# Fitting a nanobody to triosephosphate isomerase

An arginine sat in a surface loop of the target, triosephosphate isomerase from an Acidobacteriota bacterium, with all three of a nanobody's binding loops (CDRs) gathered around it. The rest of the site spread along that loop and across neighboring helices. All structures and binding outcomes here were computed predictions, not measurements.

Target sequence: MPGRYAIANWKMNLPPEGIDAYLQRLRAPDGARVVIAPPFPYVKELVRRATVAGQNCADRPSGPLTGEVSASMLRDCGATFVIIGHSERRSSFCEDDAMIARKLAVAIDSGLTPILCVGEAQNVRDSGGAATFVANQIKLSAVPPLDRAAEVVIAYEPVWAIGTGRNATGAMVAEMVTEIREALTRFWPARHAKNTPILYGGSVTPDNLADLCENGDVDGYLVGGASLDPLKFSMICEGVANLGQS

Starting nanobody: EVQLLESGGGEVQPGGSLRLSCAASGFTLDDYFLSWYRQAPGKQREWVSTIIREGFTSYAESVKGRFTISRDNAKNTLYLQMSSLRAEDTAVYYCATRRARPVLGTGDSKRYWGQGTLVTVKP

The predicted pose of the binder on its target:
């Protein structure tokens, strides 16, 4: 059975009332694995009070990469997860599948659990190519260290639904979950095919959470803007604990 | 032992109002997610609304602006004020609770359900 995740991707933001107030107000049931991904300067502050993900890591273990943060630095600070290949990095920082594969490899080798983001742009979906496109992203991420990874988390981010006011329906998400699971079976080591958590990483709000929970066939959420509000994120954590309840 | 008892259901005309109550015993409301769900005949149970401590509320889109969730800690009671009722609101309404723990807290967060109260909105 895949794990159930609620992942707060703060992006380049902090909670408006500060980290201490956020953590005092945040609540979750035991059925939701809660992970917070703060900006890099705040990782070490948070690791004693929450499970922490880095928002990125370098594609090499070390080197003359002024400004970059390695996977081993994140692990040394106490992070246990790292977001890799987020759509904003693919678009704004030109991360391609080859770079993302290298990041995945170094993250696994450093003992981090990667949160690998995949997803299609609107023109790809409109042409009927979404499943093939996302399957290819998974294929190109099939790196040898996957044989040694205890867990990898997939976040499905339909790029056209991120911050646009267009929301993927639960039914659309469930179709893509099936296609992603099939791609994992085809291209990744067998140990990951059945048990890899697949999260929804597009817009999650109170308005669409019920449809996603009921119909989306997801193992949780990678949450952007709503994750900065501890009470909204608490509602999402409750929703995650309801996934798979019969 | 956690127990939940709903009341306040009944028949109502379209556009009418009802107030549902959920009397809770065996726990205090502040430490729990408190929710209403509903189940129409032949349909799956669906989420309606949740309230948590500090009074933060969330609603399903189908009821937003028409339903208000609230609680009374002194009476250990959760409420759902329903207004502008429609035929599609006909359902058995359930209250549900689950312990709301700090992020690194431990312990069981099993969901507890009431027995339900029937709301019928006449055609």
């Amino acid at each position: 059975m895949p794990g159930r995740y609620a992942i707060a991707n703060w992006k380049m933001n902090l909670p408006p009332e500060g980290i201490d107030a956020y953590l005092q107000r945040l609540r979750a049931p035991d059925g939701a694995r809660v992970v917070i991904a703060p900006p890099f300067p705040y990782v070490k502050e948070l690791v004693r009070r929450a499970t922490v993900a880095g928002q990125n890591c370098a594609d090499r273990p070390s080197g003359p990469l002024t400004g970059e943060v390695s996977a081993s630095m994140l692990r040394d600070c106490g992070a246990t997860f790292v977001i890799i290949g987020h759509s904003e990095r693919r678009s704004s920082f030109c991360e391609d599948d080859a770079m993302i594969a290298r990041k995945l490899a170094v993250a696994i080798d450093s003992g981090l659990t990667p949160i690998l983001c995949v997803g299609e742009a609107q023109n790809v979906r409109d042409s009927g190519g979404a499943a093939t496109f996302v399957a290819n992203q998974i294929k190109l991420s099939a790196v040898p260290p996957l044989d040694r990874a205890a867990e990898v988390v997939i976040a499905y981010e339909p790029v056209w639904a991120i911050g646009t006011g267009r929301n993927a329906t639960g039914a659309m998400v469930a179709e893509m979950v099936t296609e992603i699971r099939e791609a994992l079976t085809r291209f990744w080591p067998a140990r990951h095919a059945k048990n890899t958590p697949i999260l929804y990483g597009g817009s999650v709000t109170p308005d669409n959470l019920a449809d996603l929970c009921e119909n989306g066939d997801v193992d949780g959420y990678l949450v952007g803007g709503a994750s900065l509000d501890p009470l909204k994120f608490s509602m999402i954590c409750e929703g995650v604990a309801n996934l798979g309840q019969s | 032992e956690v127990q939940l008892l709903e009341s306040g259901g009944g028949e109502v005309q379209p556009g009418g109002s009802l107030r549902l109550s959920c009397a809770a015993s065996g726990f205090t409301l502040d430490d729990y997610f408190l929710s209403w769900y509903r189940q129409a005949p032949g349909k799956q149970r669906e989420w309606v609304s949740t309230i948590i401590r500090e009074g933060f509320t969330s609603y399903a889109e189908s009821v937003k602006g028409r339903f208000t969730i609230s609680r009374d800690n002194a009476k250990n009671t959760l409420y759902l004020q329903m207004s502008s009722l429609r035929a599609e609101d006909t359902a058995v309404y359930y209250c549900a609770t689950r312990r709301a723990r700090p992020v690194l807290g431990t312990g069981d967060s099993k969901r507890y359900w009431g027995q339900g109260t029937l709301v019928t909105v006449k055609p």

Residues are numbered sequentially along each chain, not by an antibody scheme. Each mutant carried one swap in the nanobody and was compared with the baseline, the best design up to that point.

## 1. R98T

R98T, in CDR3, was predicted to diminish binding. Arg98 had formed a salt bridge with the target's Glu238, hydrogen-bonded to Asn242 and the Ala241 backbone, and rested against Pro29 and Ala241. The mutant could not be placed confidently, probably because short, neutral threonine lacked arginine's reach and charge.

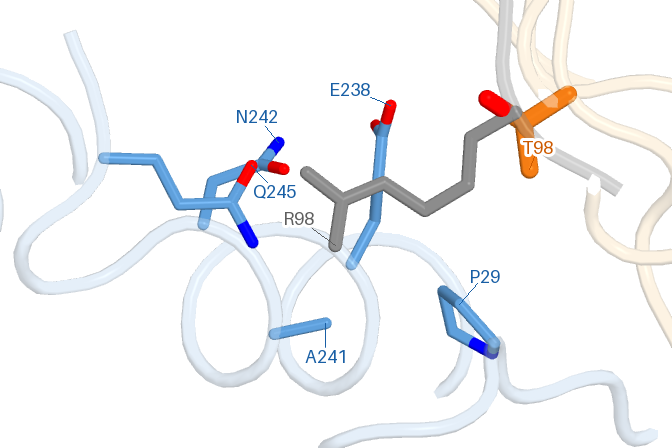
R98T near the target's Pro29, Glu238, Ala241 and Asn242, with the old side chain gray, the new one orange and target residues blue. Here and below, any dashes link polar atoms that lie close in one sampled model; the text follows the consensus of the predictions, so the two can differ.

## 2. A100V

With A100V in CDR3, predicted binding was far weaker. Ala100 had lain against the target's loop arginine, Arg27. Valine yielded no reliable complex, perhaps because its branched side chain needed more room than the loop allowed.

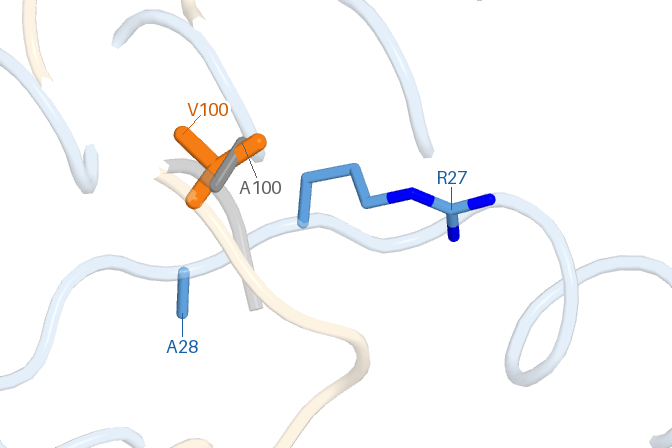
A100V beside the target's Arg27 and Ala28.

## 3. V103F

The CDR3 swap V103F was predicted to boost binding, and this mutant became the baseline. Val103 had touched the target's Leu26 and Val34. Phenylalanine kept both, reached Leu23 and Ala50, and added a backbone-to-backbone hydrogen bond with Leu26. Its ring apparently filled this hydrophobic patch more completely.

Other contacts shifted too. The binder's Ser58 met the target's Pro206, and its Tyr59 backbone bonded to the target's Asp207, while its Leu104 left the target's Ala50.

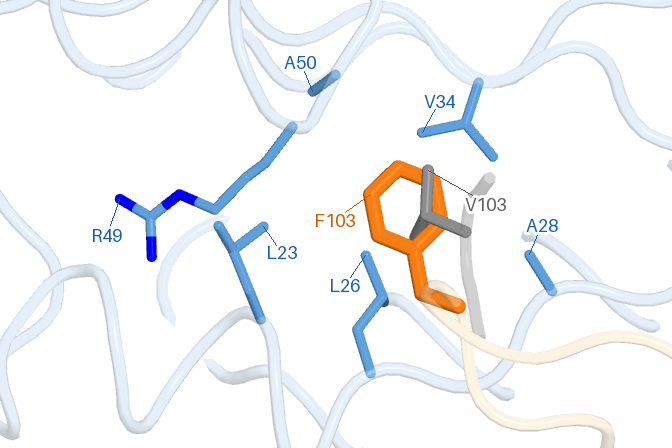
V103F among the target's Leu23, Leu26, Val34 and Ala50.

## 4. R98T with Phe103

On the new baseline, R98T was predicted to be very harmful. Arg98 had still held the target's Pro29, Glu238 and Asn242, and threonine again left the pose uncertain. The added packing from the binder's Phe103 apparently could not make up for the arginine.

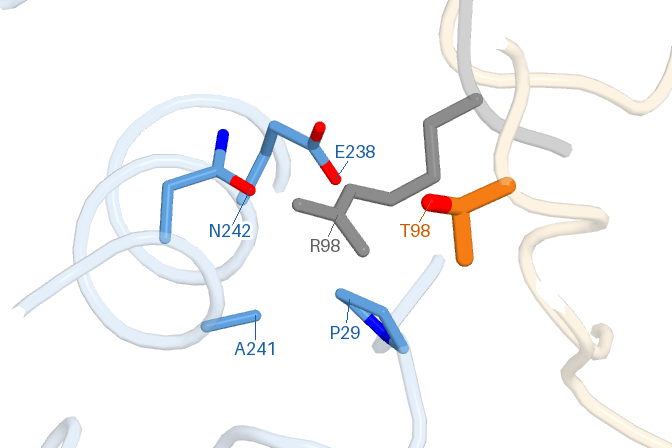
R98T near the target's Pro29, Glu238 and Asn242.

## 5. R98Q

R98Q made predicted binding much weaker. Glutamine is longer than threonine and can form hydrogen bonds, but it cannot replace a salt bridge to the target's Glu238. No convincing complex emerged, suggesting that polarity alone was not enough.

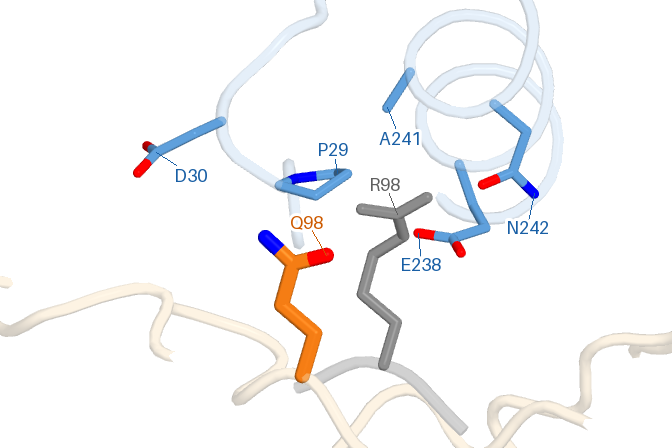
R98Q with the target's Pro29, Asp30, Glu238 and Asn242.

## 6. F103W

F103W was predicted to diminish binding sharply. Phe103 had nestled among the target's Leu23, Leu26, Val34 and Ala50, whereas the tryptophan mutant had no dependable placement. Taken with valine, this suggested a size optimum, with tryptophan's double ring too bulky or poorly shaped for the patch.

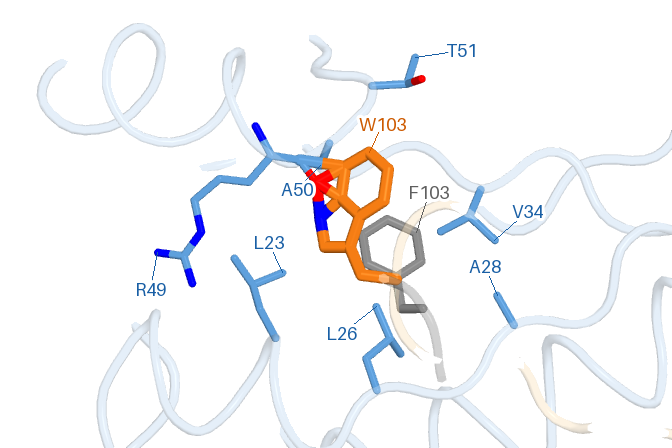
F103W among the target's Leu23, Leu26, Val34 and Ala50.

## 7. S58Y

In CDR2, S58Y was predicted to be harmful. Tyrosine kept serine's contact with the target's Pro206 and added Met235, and the binder's Ser109 gained a hydrogen bond to the target's Asp30. However, the binder's Tyr59 lost its backbone bond to the target's Asp207. Accommodating the ring may have cost more than the extra packing returned.

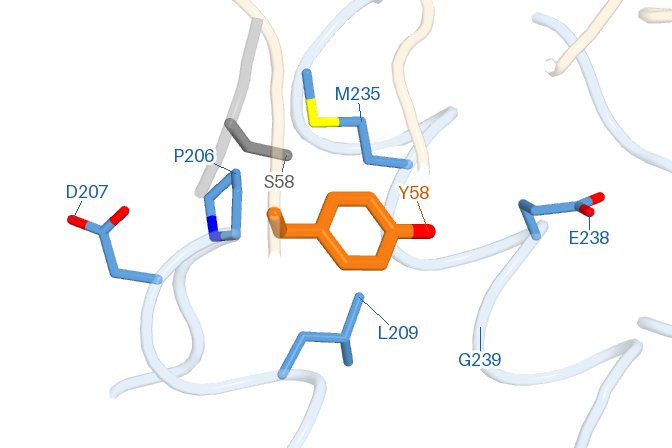
S58Y beside the target's Pro206, Asp207 and Met235.

## 8. F33K

Predicted binding was far weaker after the CDR1 swap F33K. Phe33 had spanned the site, from Arg27 in the target's loop to Ser234, Met235 and Glu238 on its helix. Lysine might have paired with that glutamate, but no trustworthy pose appeared. A flexible, charged chain was probably a poor substitute for a broad ring.

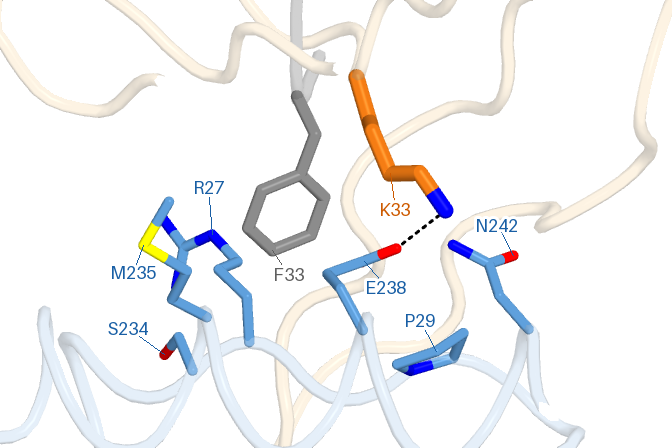
F33K near the target's Arg27, Ser234, Met235 and Glu238.

## 9. R98A

R98A was predicted to diminish binding. Alanine still touched the target's Glu238 but gave up the salt bridge, the Asn242 hydrogen bond and the Pro29 contact. The binder's Tyr59 and Lys64 also let go of the target's Asp207.

Meanwhile, the backbones of the binder's Arg99 and Ala100 formed hydrogen bonds to Glu238. This partial compensation may explain why alanine did less damage than threonine or glutamine on the same baseline.

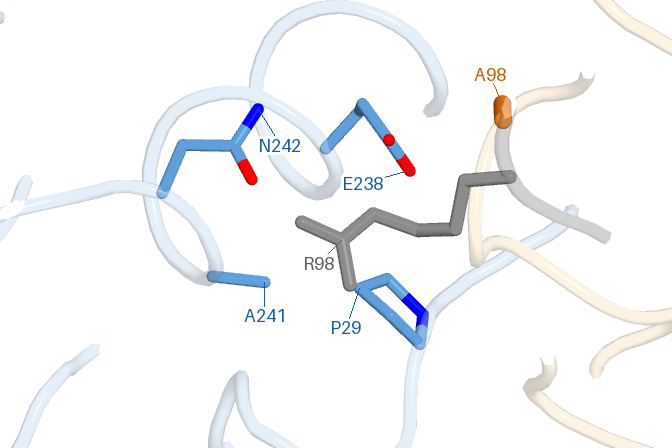
R98A with the target's Pro29, Glu238 and Asn242.

## 10. R111S

The CDR3 mutant R111S had weaker predicted binding. Arg111 had made its own salt bridge to the target's Glu238 and a hydrogen bond to Asn242. Serine, presumably too short, made no lasting contact, and the binder's links to the target's Asp207 disappeared as well.

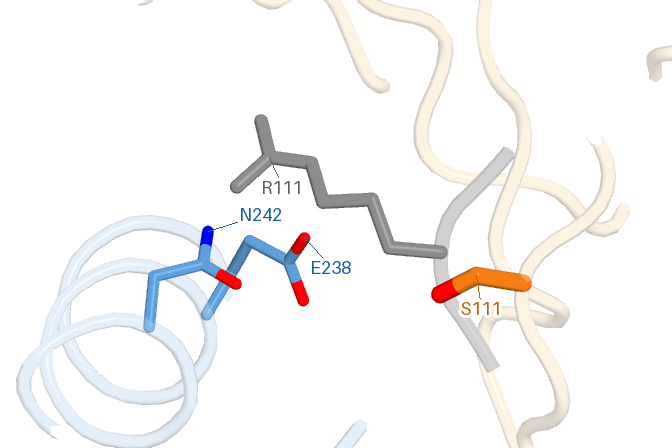
R111S near the target's Glu238 and Asn242.

## 11. F56L

F56L, in CDR2, was predicted to be harmless, leaving binding about the same. Leucine covered the target's Leu231, Lys232 and Met235 just as phenylalanine had, so hydrophobic bulk seemed to matter more here than aromaticity. The baseline kept Phe56.

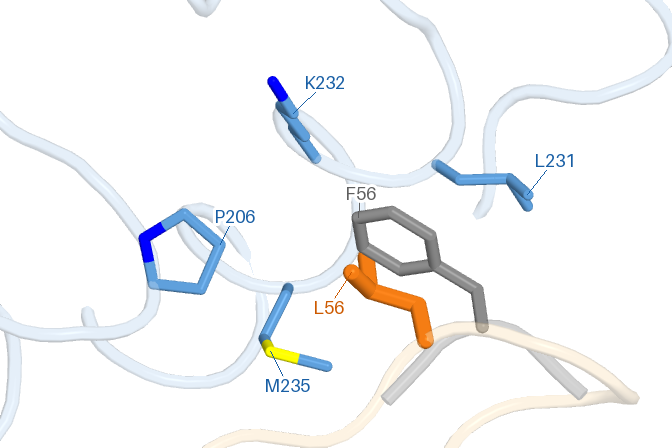
F56L beside the target's Leu231, Lys232 and Met235.

## 12. L104I

The swap L104I, in CDR3, was predicted to be very harmful. Leu104 had leaned on the target's Leu23, and its isomer could not be positioned with confidence. Isoleucine branches closer to the backbone and may have disturbed CDR3's shape, but the contacts did not explain so large an effect.

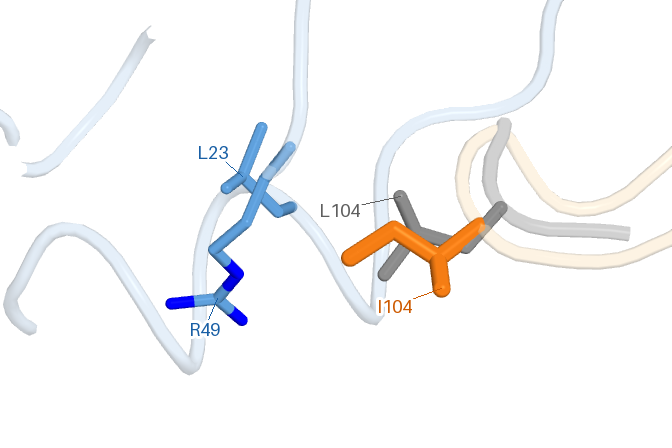
L104I near the target's Leu23 and Arg49.

## 13. R53I

With R53I in CDR2, predicted binding was stronger, and the swap joined V103F in the baseline. Arg53 had put a positive charge close to the target's positive Arg27. Isoleucine instead settled against Arg27 and the target's Leu231, probably trading repulsion for nonpolar packing. At the target's Asp30, the binder lost a salt bridge from Arg101 and gained a hydrogen bond from Ser109.

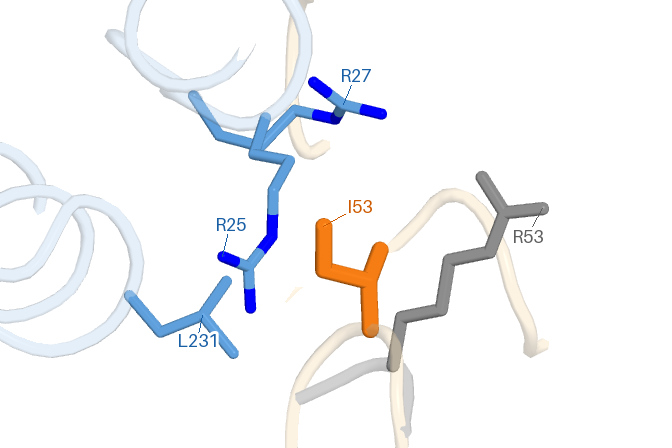
R53I with the target's Arg25, Arg27 and Leu231.

## 14. F33N

F33N was predicted to diminish binding. Phe33 had contacted the target's Arg27, Pro29, Ser234, Met235 and Glu238, whereas asparagine only grazed Glu238. The binder's Ile53 and Phe56 also slipped off the target's Leu231, suggesting that the ring had helped seat CDR2.

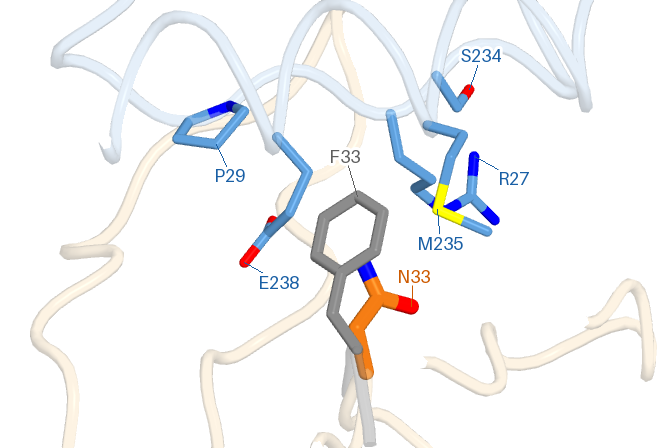
F33N among the target's Arg27, Pro29, Met235 and Glu238.

## 15. R111N

R111N left predicted binding much weaker. In this baseline, Arg111 had hydrogen-bonded to the target's Asn242. The mutant's placement was unresolved, but asparagine, like serine, may have been too short to bridge the gap.

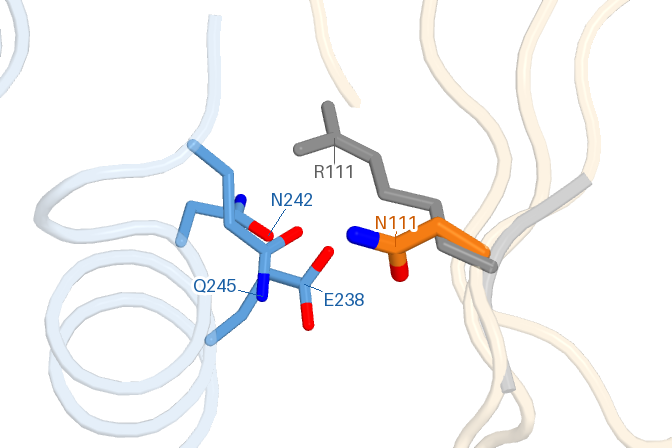
R111N, laid onto the earlier design's pose, near the target's Glu238, Asn242 and Gln245.

## 16. S109L

In CDR3, S109L was predicted to diminish binding greatly. Ser109 had sat against the target's Pro29 and hydrogen-bonded to both the backbone and side chain of Asp30. Leucine gave no reliable pose, plausibly because it removed the hydroxyl and pushed nonpolar bulk toward a charged residue.

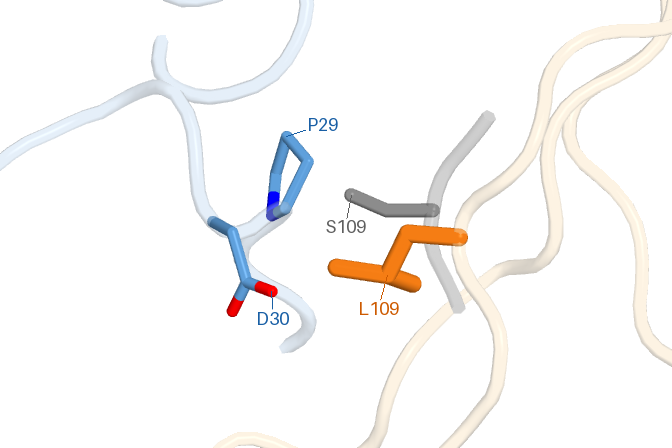
S109L beside the target's Pro29 and Asp30.

## 17. R98N

R98N was predicted to be very harmful. Arg98 had retained its contacts with the target's Pro29, Glu238 and Asn242, and no credible complex emerged with asparagine. Like the other replacements here, it lacked the length and positive charge that seemed to suit Glu238.

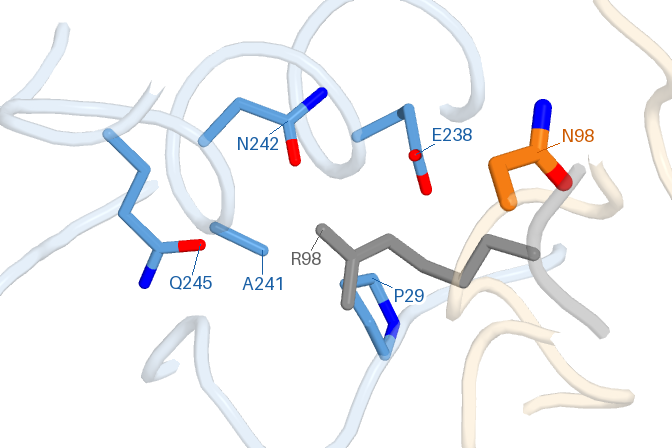
R98N near the target's Pro29, Glu238 and Asn242.

## What the target wanted

The best design carried V103F and R53I. Its predicted binding was far stronger than the starting nanobody's, although confidence in its modeled interface was only moderate.

Final nanobody: EVQLLESGGGEVQPGGSLRLSCAASGFTLDDYFLSWYRQAPGKQREWVSTIIIEGFTSYAESVKGRFTISRDNAKNTLYLQMSSLRAEDTAVYYCATRRARPFLGTGDSKRYWGQGTLVTVKP

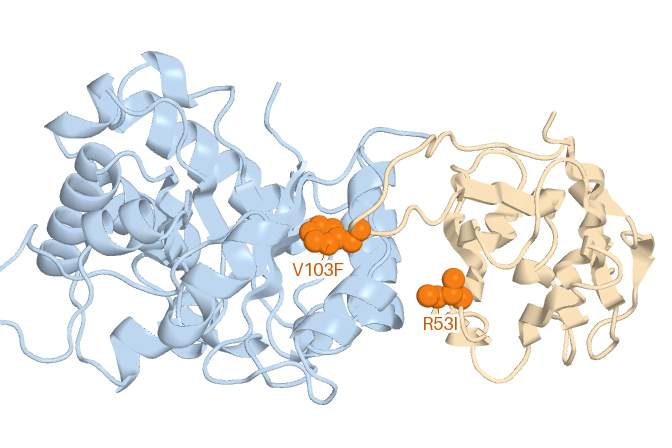
The final complex, with the target pale blue, the binder pale orange and the side chains changed by V103F and R53I as orange spheres.

The predictions favored well-fitted hydrophobic side chains on the binder. Phe103 suited the target's patch of Leu23, Leu26, Val34 and Ala50, and Phe33 spanned the target's loop and helix. Isoleucine at binder position 53 was preferred to a positive charge beside the target's Arg27, while position 56 accepted phenylalanine or leucine.

For polar contacts, they favored long arginines at binder positions 98 and 111, facing the target's Glu238 and Asn242, and a small, hydrogen-bonding serine at 109, facing its Asp30.

They argued against shorter, neutral replacements for those arginines, polar side chains at binder position 33, and extra bulk such as Tyr58, Val100, Trp103 or Leu109. Even isoleucine in place of the binder's Leu104 was disfavored, so a side chain's shape appeared to matter along with its chemistry.